# A nanobody against the glycine cleavage system H protein

The nanobody covered a surface of the *Acidobacterium capsulatum* glycine cleavage system H protein built mainly from β-strands, with helices and loops along its edge. Acidic side chains lay there among hydrophobic ones.

Target sequence: MAYPANYRYTREHEWIEIDGKTGTVGITDYAQNSLGDIVFVESPKVGDKIEKGKVFGSVESVKAVSDLYAPVSGTVTAVNEELANAPEKINTDAHTAWIMKIELSDAAEAESLLDATAYEAFVKEETGH

Starting nanobody: QVQLQESGGGLVQAGGSLRLSCAASGFTVSNYTTGWYRQAPGKEREFVAWIRRSGRTRYADSVKGRFTISRDNAKNTVYLQMNSLKPEDTAVYYCARPLGLFRGGKKYWGQGTQVTVSS

The predicted pose of the binder on its target:
């Protein structure tokens, strides 16, 4: 349930860990719990240009399919190929099971993202508190 | 404002074909996952087909090989080509776009179009 303090979060339930110009992106524990058992992850390709707020991939569970939205703009530098054969790793440990790595094109875009405290408050608000 | 408008439903004999259309406004269909659901009388709405941003498709087992989802980006329209129709395919067909990773799987929905397959 703890949201890593060094991650930043979107209102679409993606997380990003930023280290210099490198961002690592996945979905939150709240998101995987809401989706249920994940059976497929559509990842971008290395070299793809990603724009903040635009769809970069999708995730499918036994219950639903949902698009994934980019937390910041950048160029895809890696995709987590383990998720092609073992997408349920996201259910096991969502905050470690990264989907893509990107090189940020505009570091200032991260300033509008939620920190862990704000994200936790947002999740409580969505659950009807 | 996101809107989805289905058309192309009707009455058709078993073994026949129909093509359903979903005209979208307020978003570009090639940038989102869009798909089709159907609801038969007395049953819950069920998944039929998705087309993802990448163009990758997925189908319910009951329609694989008979139905094809596609899109025409110039017309901002998603299609469901339904071949070899069976009486069991009788339902209201709905176009849908998911709203993201929300609990409950909220979607934008169209009004639906009736498909009736007679034997």
């Amino acid at each position: 349930m703890a949201y890593p303090a060094n991650y930043r979060y979107t209102r679409e339930h993606e997380w990003i860990e930023i280290d210099g110009k490198t961002g690592t992106v996945g979905i939150t524990d709240y998101a995987q719990n809401s989706l249920g058992d994940i059976v497929f992850v559509e990842s971008p390709k290395v070299g793809d240009k990603i724009e903040k707020g635009k769809v970069f991939g999708s995730v499918e569970s036994v219950k639903a399919v949902s698009d994934l939205y980019a937390p910041v703009s950048g160029t895809v530098t890696a995709v987590n190929e383990e998720l092609a054969n073992a997408p349920e790793k996201i259910n096991t440990d969502a905050h470690t099971a990264w989907i893509m790595k990107i090189e940020l094109s505009d570091a200032a875009e991260a300033e509008s993202l939620l920190d862990a405290t704000a994200y936790e408050a947002f999740v409580k608000e969505e659950t009807g508190h | 404002q996101v809107q989805l408008q289905e058309s192309g439903g009707g009455l058709v004999q078993a073994g026949g074909s129909l093509r359903l259309s979903c005209a979208a406004s307020g978003f570009t269909v090639s940038n989102y996952t869009t798909g089709w659901y159907r609801q038969a009388p007395g049953k819950e709405r069920e998944f039929v087909a998705w087309i993802r941003r990448s163009g990758r498709t997925r189908y319910a087992d009951s329609v694989k090989g008979r139905f094809t989802i596609s899109r025409d980006n110039a017309k901002n329209t998603v299609y469901l080509q339904m071949n070899s129709l069976k009486p069991e395919d009788t339902a209201v067909y709905y176009c849908a776009r998911p709203l993201g990773l929300f609990r409950g799987g909220k979607k934008y929905w169209g009004q639906g179009t009736q498909v009736t397959v007679s034997s």

All structures and binding outcomes below were predicted from modelled complexes, and none was measured. Numbering is sequential along each chain, with no antibody scheme applied. Target residues are labelled as such, and all others are the binder's. Each mutant was made from, and compared with, the best design so far, called the working design.

## CDR2 and the CDR3 tip

The first mutant, Arg52Phe in CDR2, left predicted binding about unchanged. Arginine had formed a salt bridge with target Glu60 and a hydrogen bond with target Ser58. Phenylalanine gave up both and lay against target Phe40, Glu42 and Ser58, while Arg53 gained a salt bridge to target Glu42. Gains and losses may have cancelled, and the starting design stayed.

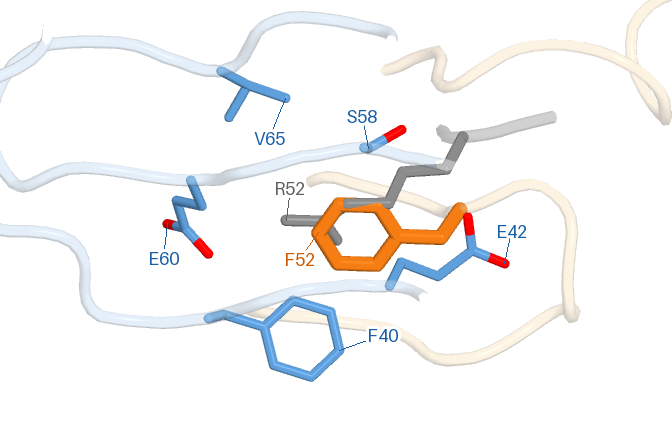
Arg52Phe, with the old side chain in gray, the new one in orange, and target residues including Phe40, Glu42, Ser58 and Glu60 in blue. These views use one predicted model apiece and draw its polar contacts as dashes; the text follows the consensus of the predictions, so the two can differ.

Arg52Ser with Phe102Ser likely favored complex formation, and this mutant became the working design. Ser52 replaced the arginine's contacts with a hydrogen bond to target Glu42. In CDR3, Phe102 had rested on target Glu126, whereas serine only grazed that area. The contacts did not explain the gain, and neither mutation could be credited alone.

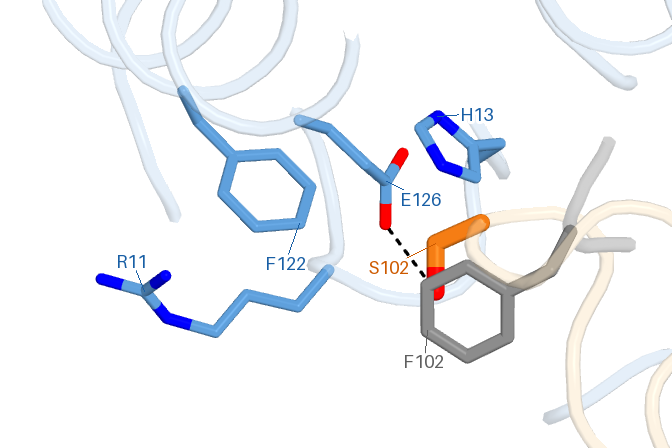
Phe102Ser near target Arg11, His13, Phe122 and Glu126.

Once Trp50Arg and Arg58Tyr were introduced in CDR2, the binder was predicted to bind much as before. Tyr58 still touched target Glu60 but could not form a salt bridge. Arg50 supplied one while keeping the tryptophan's packing against target Glu60 and Val65. The positive charge seemed simply to have moved, and the pair was not kept.

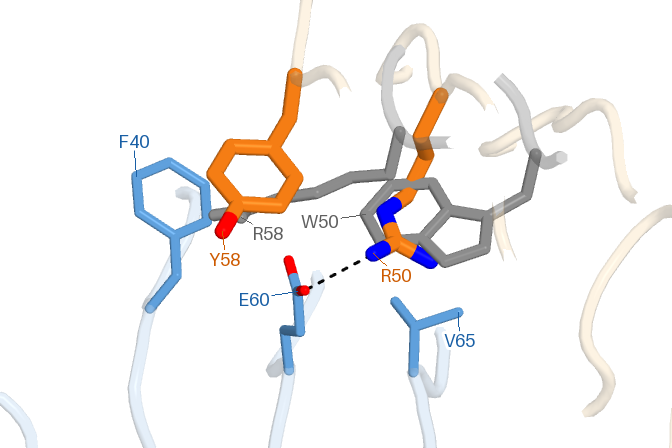
Trp50Arg and Arg58Tyr with target Phe40, Glu60 and Val65.

Computationally, the binder carrying Trp50Phe and Ser102Tyr bound comparably to the working design, which stayed in place. The smaller ring at position 50 still met target Glu60 and Val65. Tyr102 reached target Ala64, and the CDR3 backbone gained hydrogen bonds to target Ser66, but Arg53 lost its bond to the backbone of target Phe56.

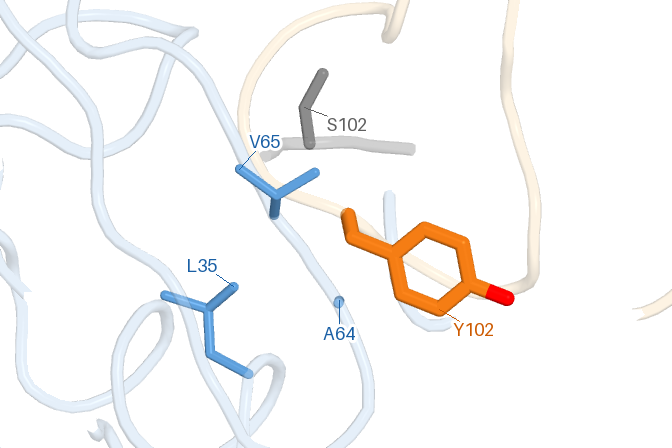
Ser102Tyr near target Leu35, Ala64 and Val65, with the old binder superimposed on the new pose.

## CDR1 and CDR2 across the strands

With Thr33Asn and Ser52Asn, the modelled binder held the target less firmly, and both were dropped. Thr33 in CDR1 had hydrogen-bonded to target Asp67 through side chain and backbone, whereas asparagine bonded to target Ser58. Asn52 kept a bond to target Glu42, but neighboring Ser54 lost its own. Losing the hold on target Asp67 was a plausible cause, though it was not tested separately.

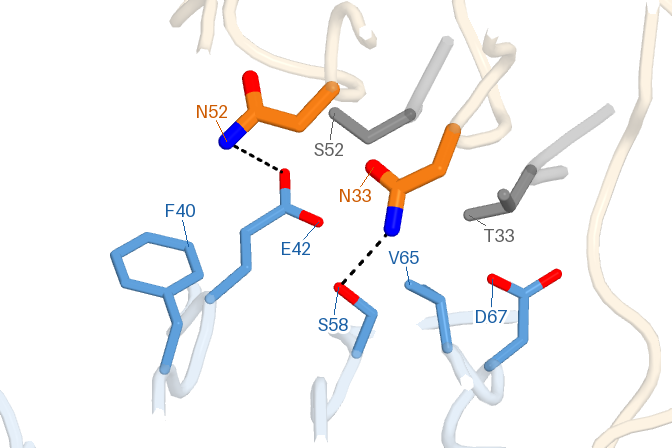
Thr33Asn and Ser52Asn with target Glu42, Ser58, Val65 and Asp67.

Next came Tyr32His, which made little difference to predicted binding and was not retained. Tyrosine had leaned on target Val55 and Tyr69, while the smaller, more polar histidine hydrogen-bonded to target Asp67. Thr33 lost its backbone bond to that same aspartate, so the new contact may have been more of an exchange than an addition.

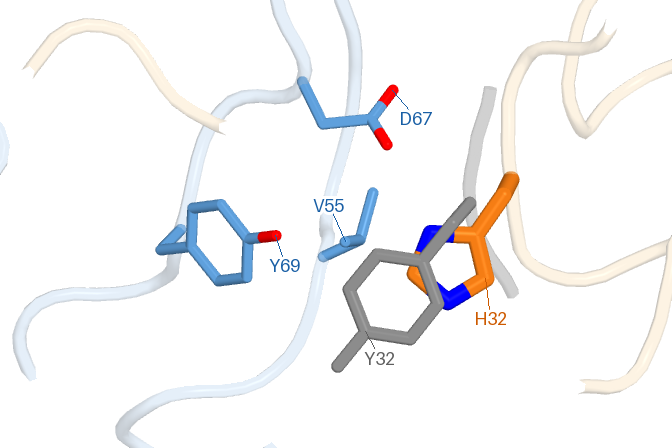
Tyr32His beside target Val55, Asp67 and Tyr69.

Tyr32Asn with Arg56Met likely left complex formation unaffected, and the working design stood. Asn32 made only glancing contact. Met56 in CDR2 gave up a salt bridge to target Glu60 and lay along target Phe40 and Glu42. Neither the ring at 32 nor the charge at 56 appeared essential, although new Leu101 contacts with target Glu12 and Ile27 could have compensated.

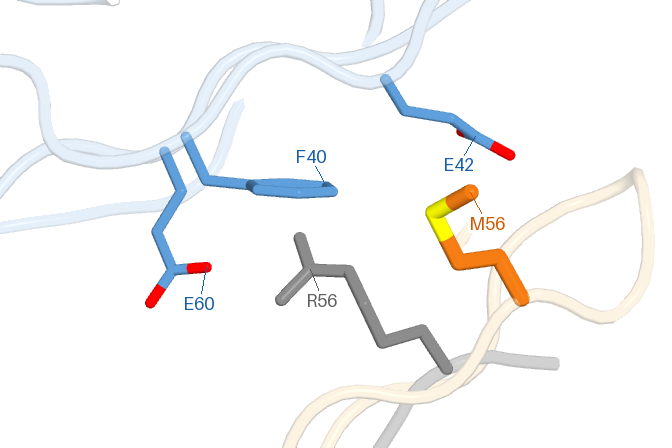
Arg56Met with target Phe40, Glu42 and Glu60.

Once Asn31Asp and Ser52Phe were introduced, the binder was predicted to bind far more tightly, and both were carried forward. Phe52 traded serine's hydrogen bond for broad contact with target Phe40, Glu42 and Ser58. Position 31 in CDR1 only brushed target Val55, before and after. Elsewhere, Thr33 bonded to target Ser58, Arg53 formed a salt bridge with target Asp48, and Leu99 paired backbone to backbone with target Asp67.

An aromatic ring suits such a strand face because it can cover exposed nonpolar surface. Yet Phe52 had brought no gain over arginine in the starting design, so the benefit may have depended on Asp31 or Ser102.

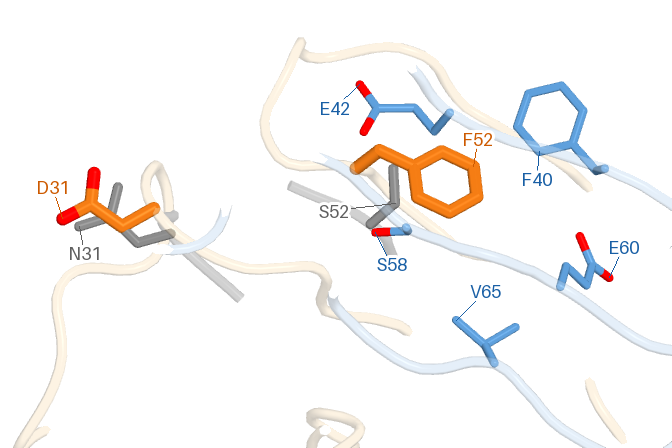
Ser52Phe, made together with Asn31Asp, and target Phe40, Glu42, Ser58, Glu60 and Val65.

## Around target Phe40, Glu60 and Asp67

Computationally, the binder carrying Arg58Lys bound less favorably than the working design and was set aside. Lysine preserved the salt bridge to target Glu60 but lost the packing against target Phe40, and Ser54 lost its backbone bond to target Glu42. Charge alone seemed insufficient here, perhaps because arginine's flat guanidinium group lies better against an aromatic ring.

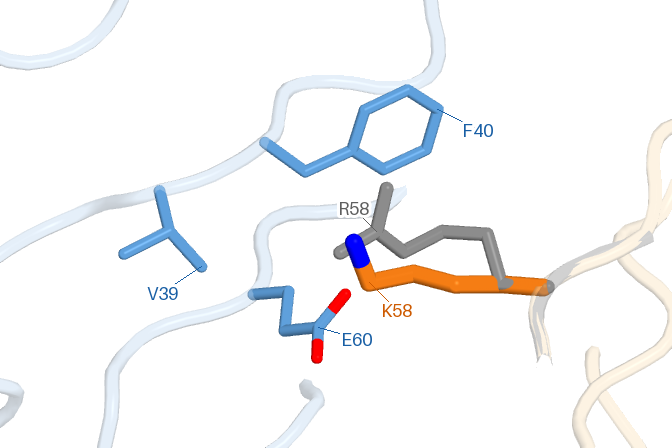
Arg58Lys beside target Val39, Phe40 and Glu60.

With Thr33His and Trp50Phe, the binder was expected to hold the target far less firmly, and neither was kept. Thr33 had bonded to target Ser58 and Asp67, and Trp50 had covered target Val65. The mutant could not be placed reliably on the target, so its contacts were unknown. The earlier tolerance of Trp50Phe cast suspicion on the bulky histidine, without isolating it.

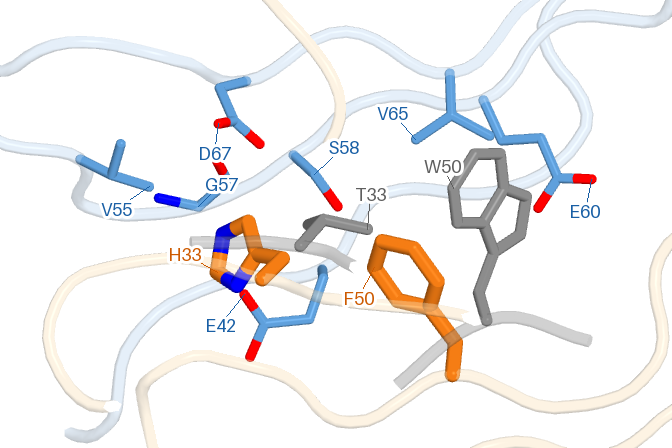
Thr33His and Trp50Phe with target Ser58, Glu60, Val65 and Asp67.

The next mutant paired Tyr32His with Arg58Lys; it hurt predicted binding and was dropped. His32 kept the tyrosine's contact with target Val55. Lys58 again held its salt bridge, but both it and Phe52 came away from target Phe40. The result resembled that of Arg58Lys alone.

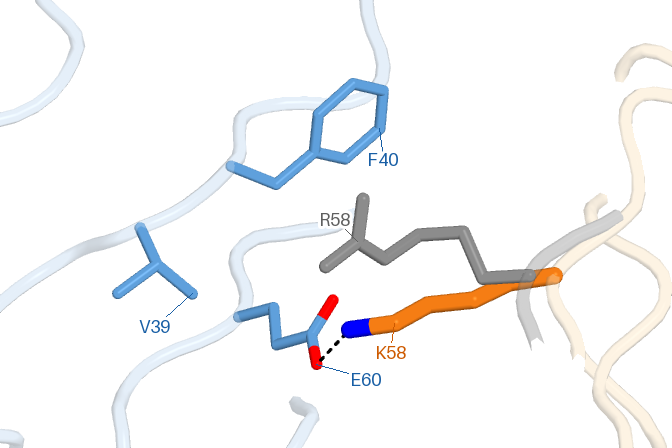
Arg58Lys in the mutant also carrying Tyr32His, with target Val39, Phe40 and Glu60.

## CDR3 and the helical edge

Trp50Phe with Ser102Lys likely disfavored complex formation by a wide margin, and the pair was discarded. Phe50 still met target Val65. In the working design, Ser102 had by then settled against target Glu12, hydrogen-bonding through side chain and backbone, and lysine lost these bonds. Arg53 also lost its bridge to target Asp48, and Leu99 its pairing with target Asp67. New salt bridges from Arg56 and Arg103 apparently did not compensate.

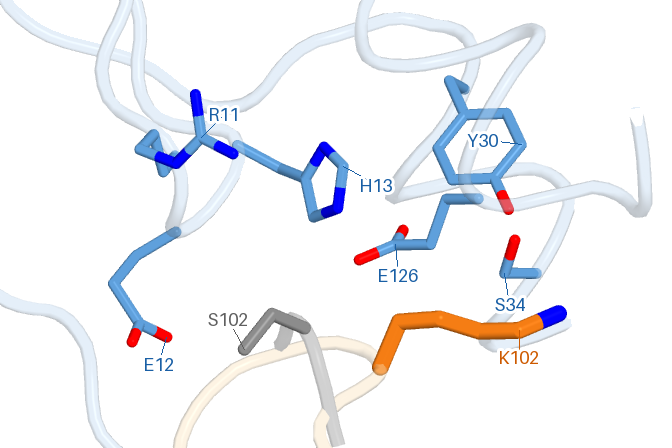
Ser102Lys near target Glu12, His13, Tyr30, Ser34 and Glu126.

Once Arg58Lys and Leu101Ile were introduced, the modelled binder bound about as before, so neither was adopted. Leu101 had occupied a largely hydrophobic pocket lined by target His13, Ile27, Ala31, Leu35, Ser66 and Leu68. Isoleucine filled it too, exchanging target Ser66 for target Val59. This time Lys58 stayed against target Phe40, which may explain why the pair cost nothing, although Ile101 might instead have offset a loss.

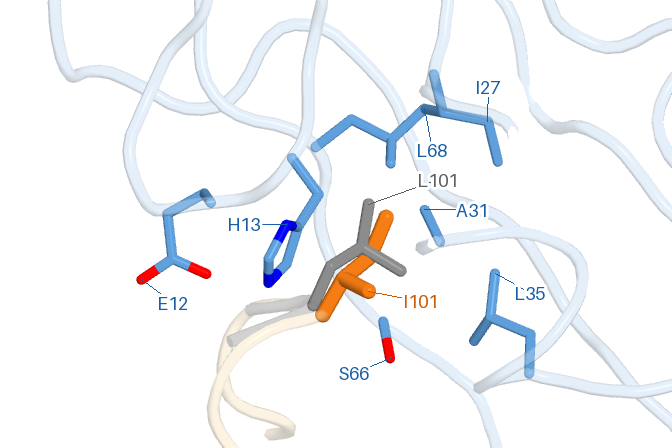
Leu101Ile among target His13, Ile27, Ala31, Leu35, Ser66 and Leu68.

Computationally, the binder carrying Leu99Gly and Ser102Phe bound less favorably than the working design and was not pursued. Gly99 kept the backbone pairing with target Asp67. Phe102 reached target Phe122 and Glu126 and kept the backbone bond to target Glu12, but lacked serine's side-chain bond. Arg53 again parted from target Asp48. The missing hydroxyl, or a loop made more flexible by glycine, could have contributed.

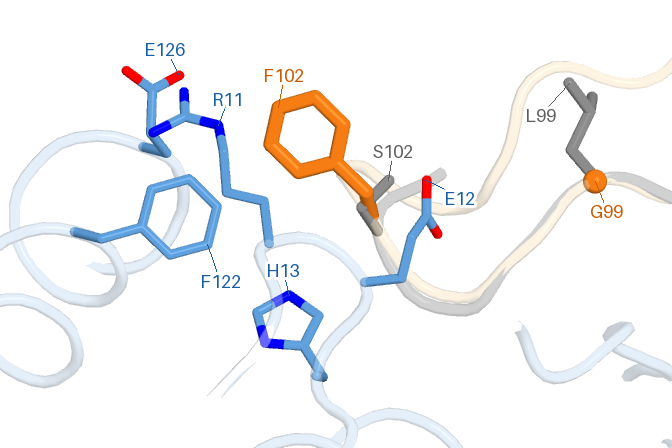
Ser102Phe and Leu99Gly with target Glu12, His13, Phe122 and Glu126.

With Arg58Lys and Ser102Phe, the binder was predicted to hold the target far less firmly, and the working design remained. Lys58 lost contact with target Phe40. Phe102 left target Glu12 altogether for target His13, Tyr30 and Glu126, and the bridge from Arg53 to target Asp48 disappeared. The drop exceeded that of Arg58Lys alone, suggesting that replacing Ser102 carried its own cost.

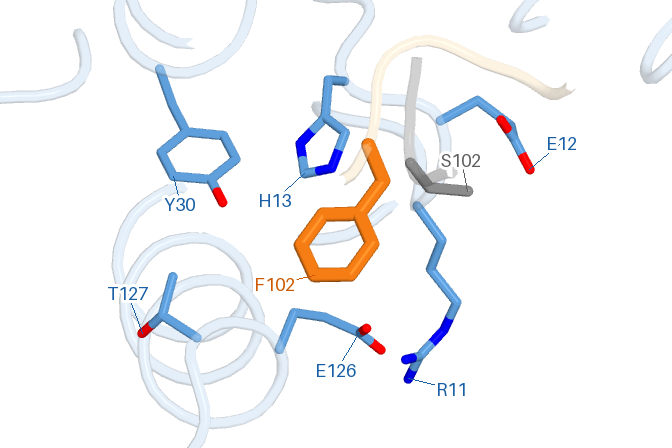
Ser102Phe near target Glu12, His13, Tyr30 and Glu126.

Next came Gly104Ile in CDR3, which helped predicted binding and entered the working design. Glycine had made no lasting contact, whereas isoleucine rested on target Ser34 and Leu35, on the helix bordering the Leu101 pocket. No other contacts changed, so the gain probably came from added nonpolar packing, perhaps aided by a stiffer loop.

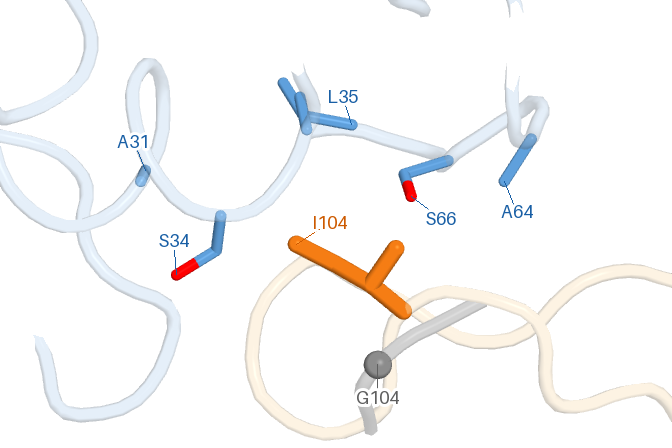
Gly104Ile with target Ala31, Ser34, Leu35, Ala64 and Ser66.

Pro98His, near the base of CDR3, likely disfavored complex formation and was not kept. Both side chains touched target Val65. With histidine, Thr33 and Phe52 also met that valine, while Phe52 and Arg58 came away from target Phe40. Proline's rigid ring may have supported a pose that kept CDR2 on the target's phenylalanine.

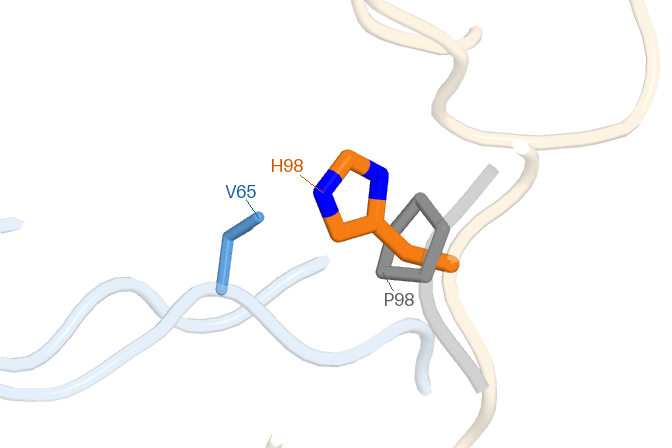
Pro98His beside target Val65.

## The whole interface

The best design was the one obtained with Gly104Ile. It differed from the start by Asn31Asp, Arg52Phe, Phe102Ser and Gly104Ile, and was predicted to bind far better, with a confidently modelled interface.

Final nanobody: QVQLQESGGGLVQAGGSLRLSCAASGFTVSDYTTGWYRQAPGKEREFVAWIFRSGRTRYADSVKGRFTISRDNAKNTVYLQMNSLKPEDTAVYYCARPLGLSRIGKKYWGQGTQVTVSS

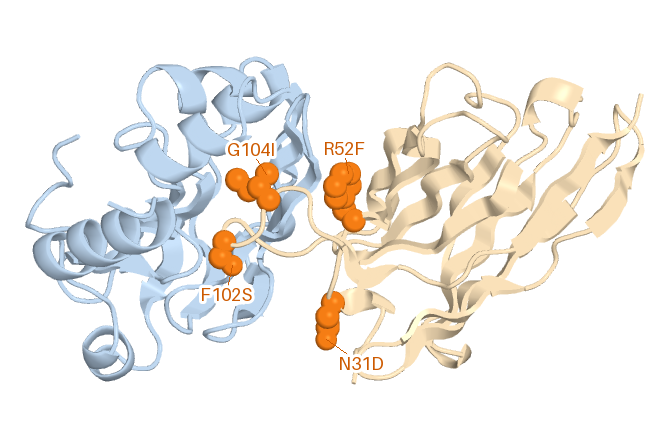
The final complex, with the target in pale blue, the binder in pale orange, and side chains that differ from the start as orange spheres.

On the strands, the predictions favored a small hydrogen-bonding threonine at 33 for target Ser58 and Asp67, and an aromatic ring at 52, alongside Asp31, over target Phe40 and Glu42. They favored arginine at 58, where it reached both target Phe40 and Glu60. Arg53 paired with target Asp48, Ser54 bonded to target Glu42, and Trp50 and Pro98 covered target Val65. Toward the helices, they favored a branched aliphatic side chain in the pocket at 101, serine at 102 for target Glu12, and a hydrophobic side chain at 104 against target Ser34 and Leu35.

Positions 32 and 56 appeared more forgiving. The predictions argued against lysine at 58 and histidine at 98 and, on evidence from paired mutations, against larger residues at 33 or at 102 once serine had engaged target Glu12. New salt bridges were no guarantee of better predicted binding when established contacts were lost with them.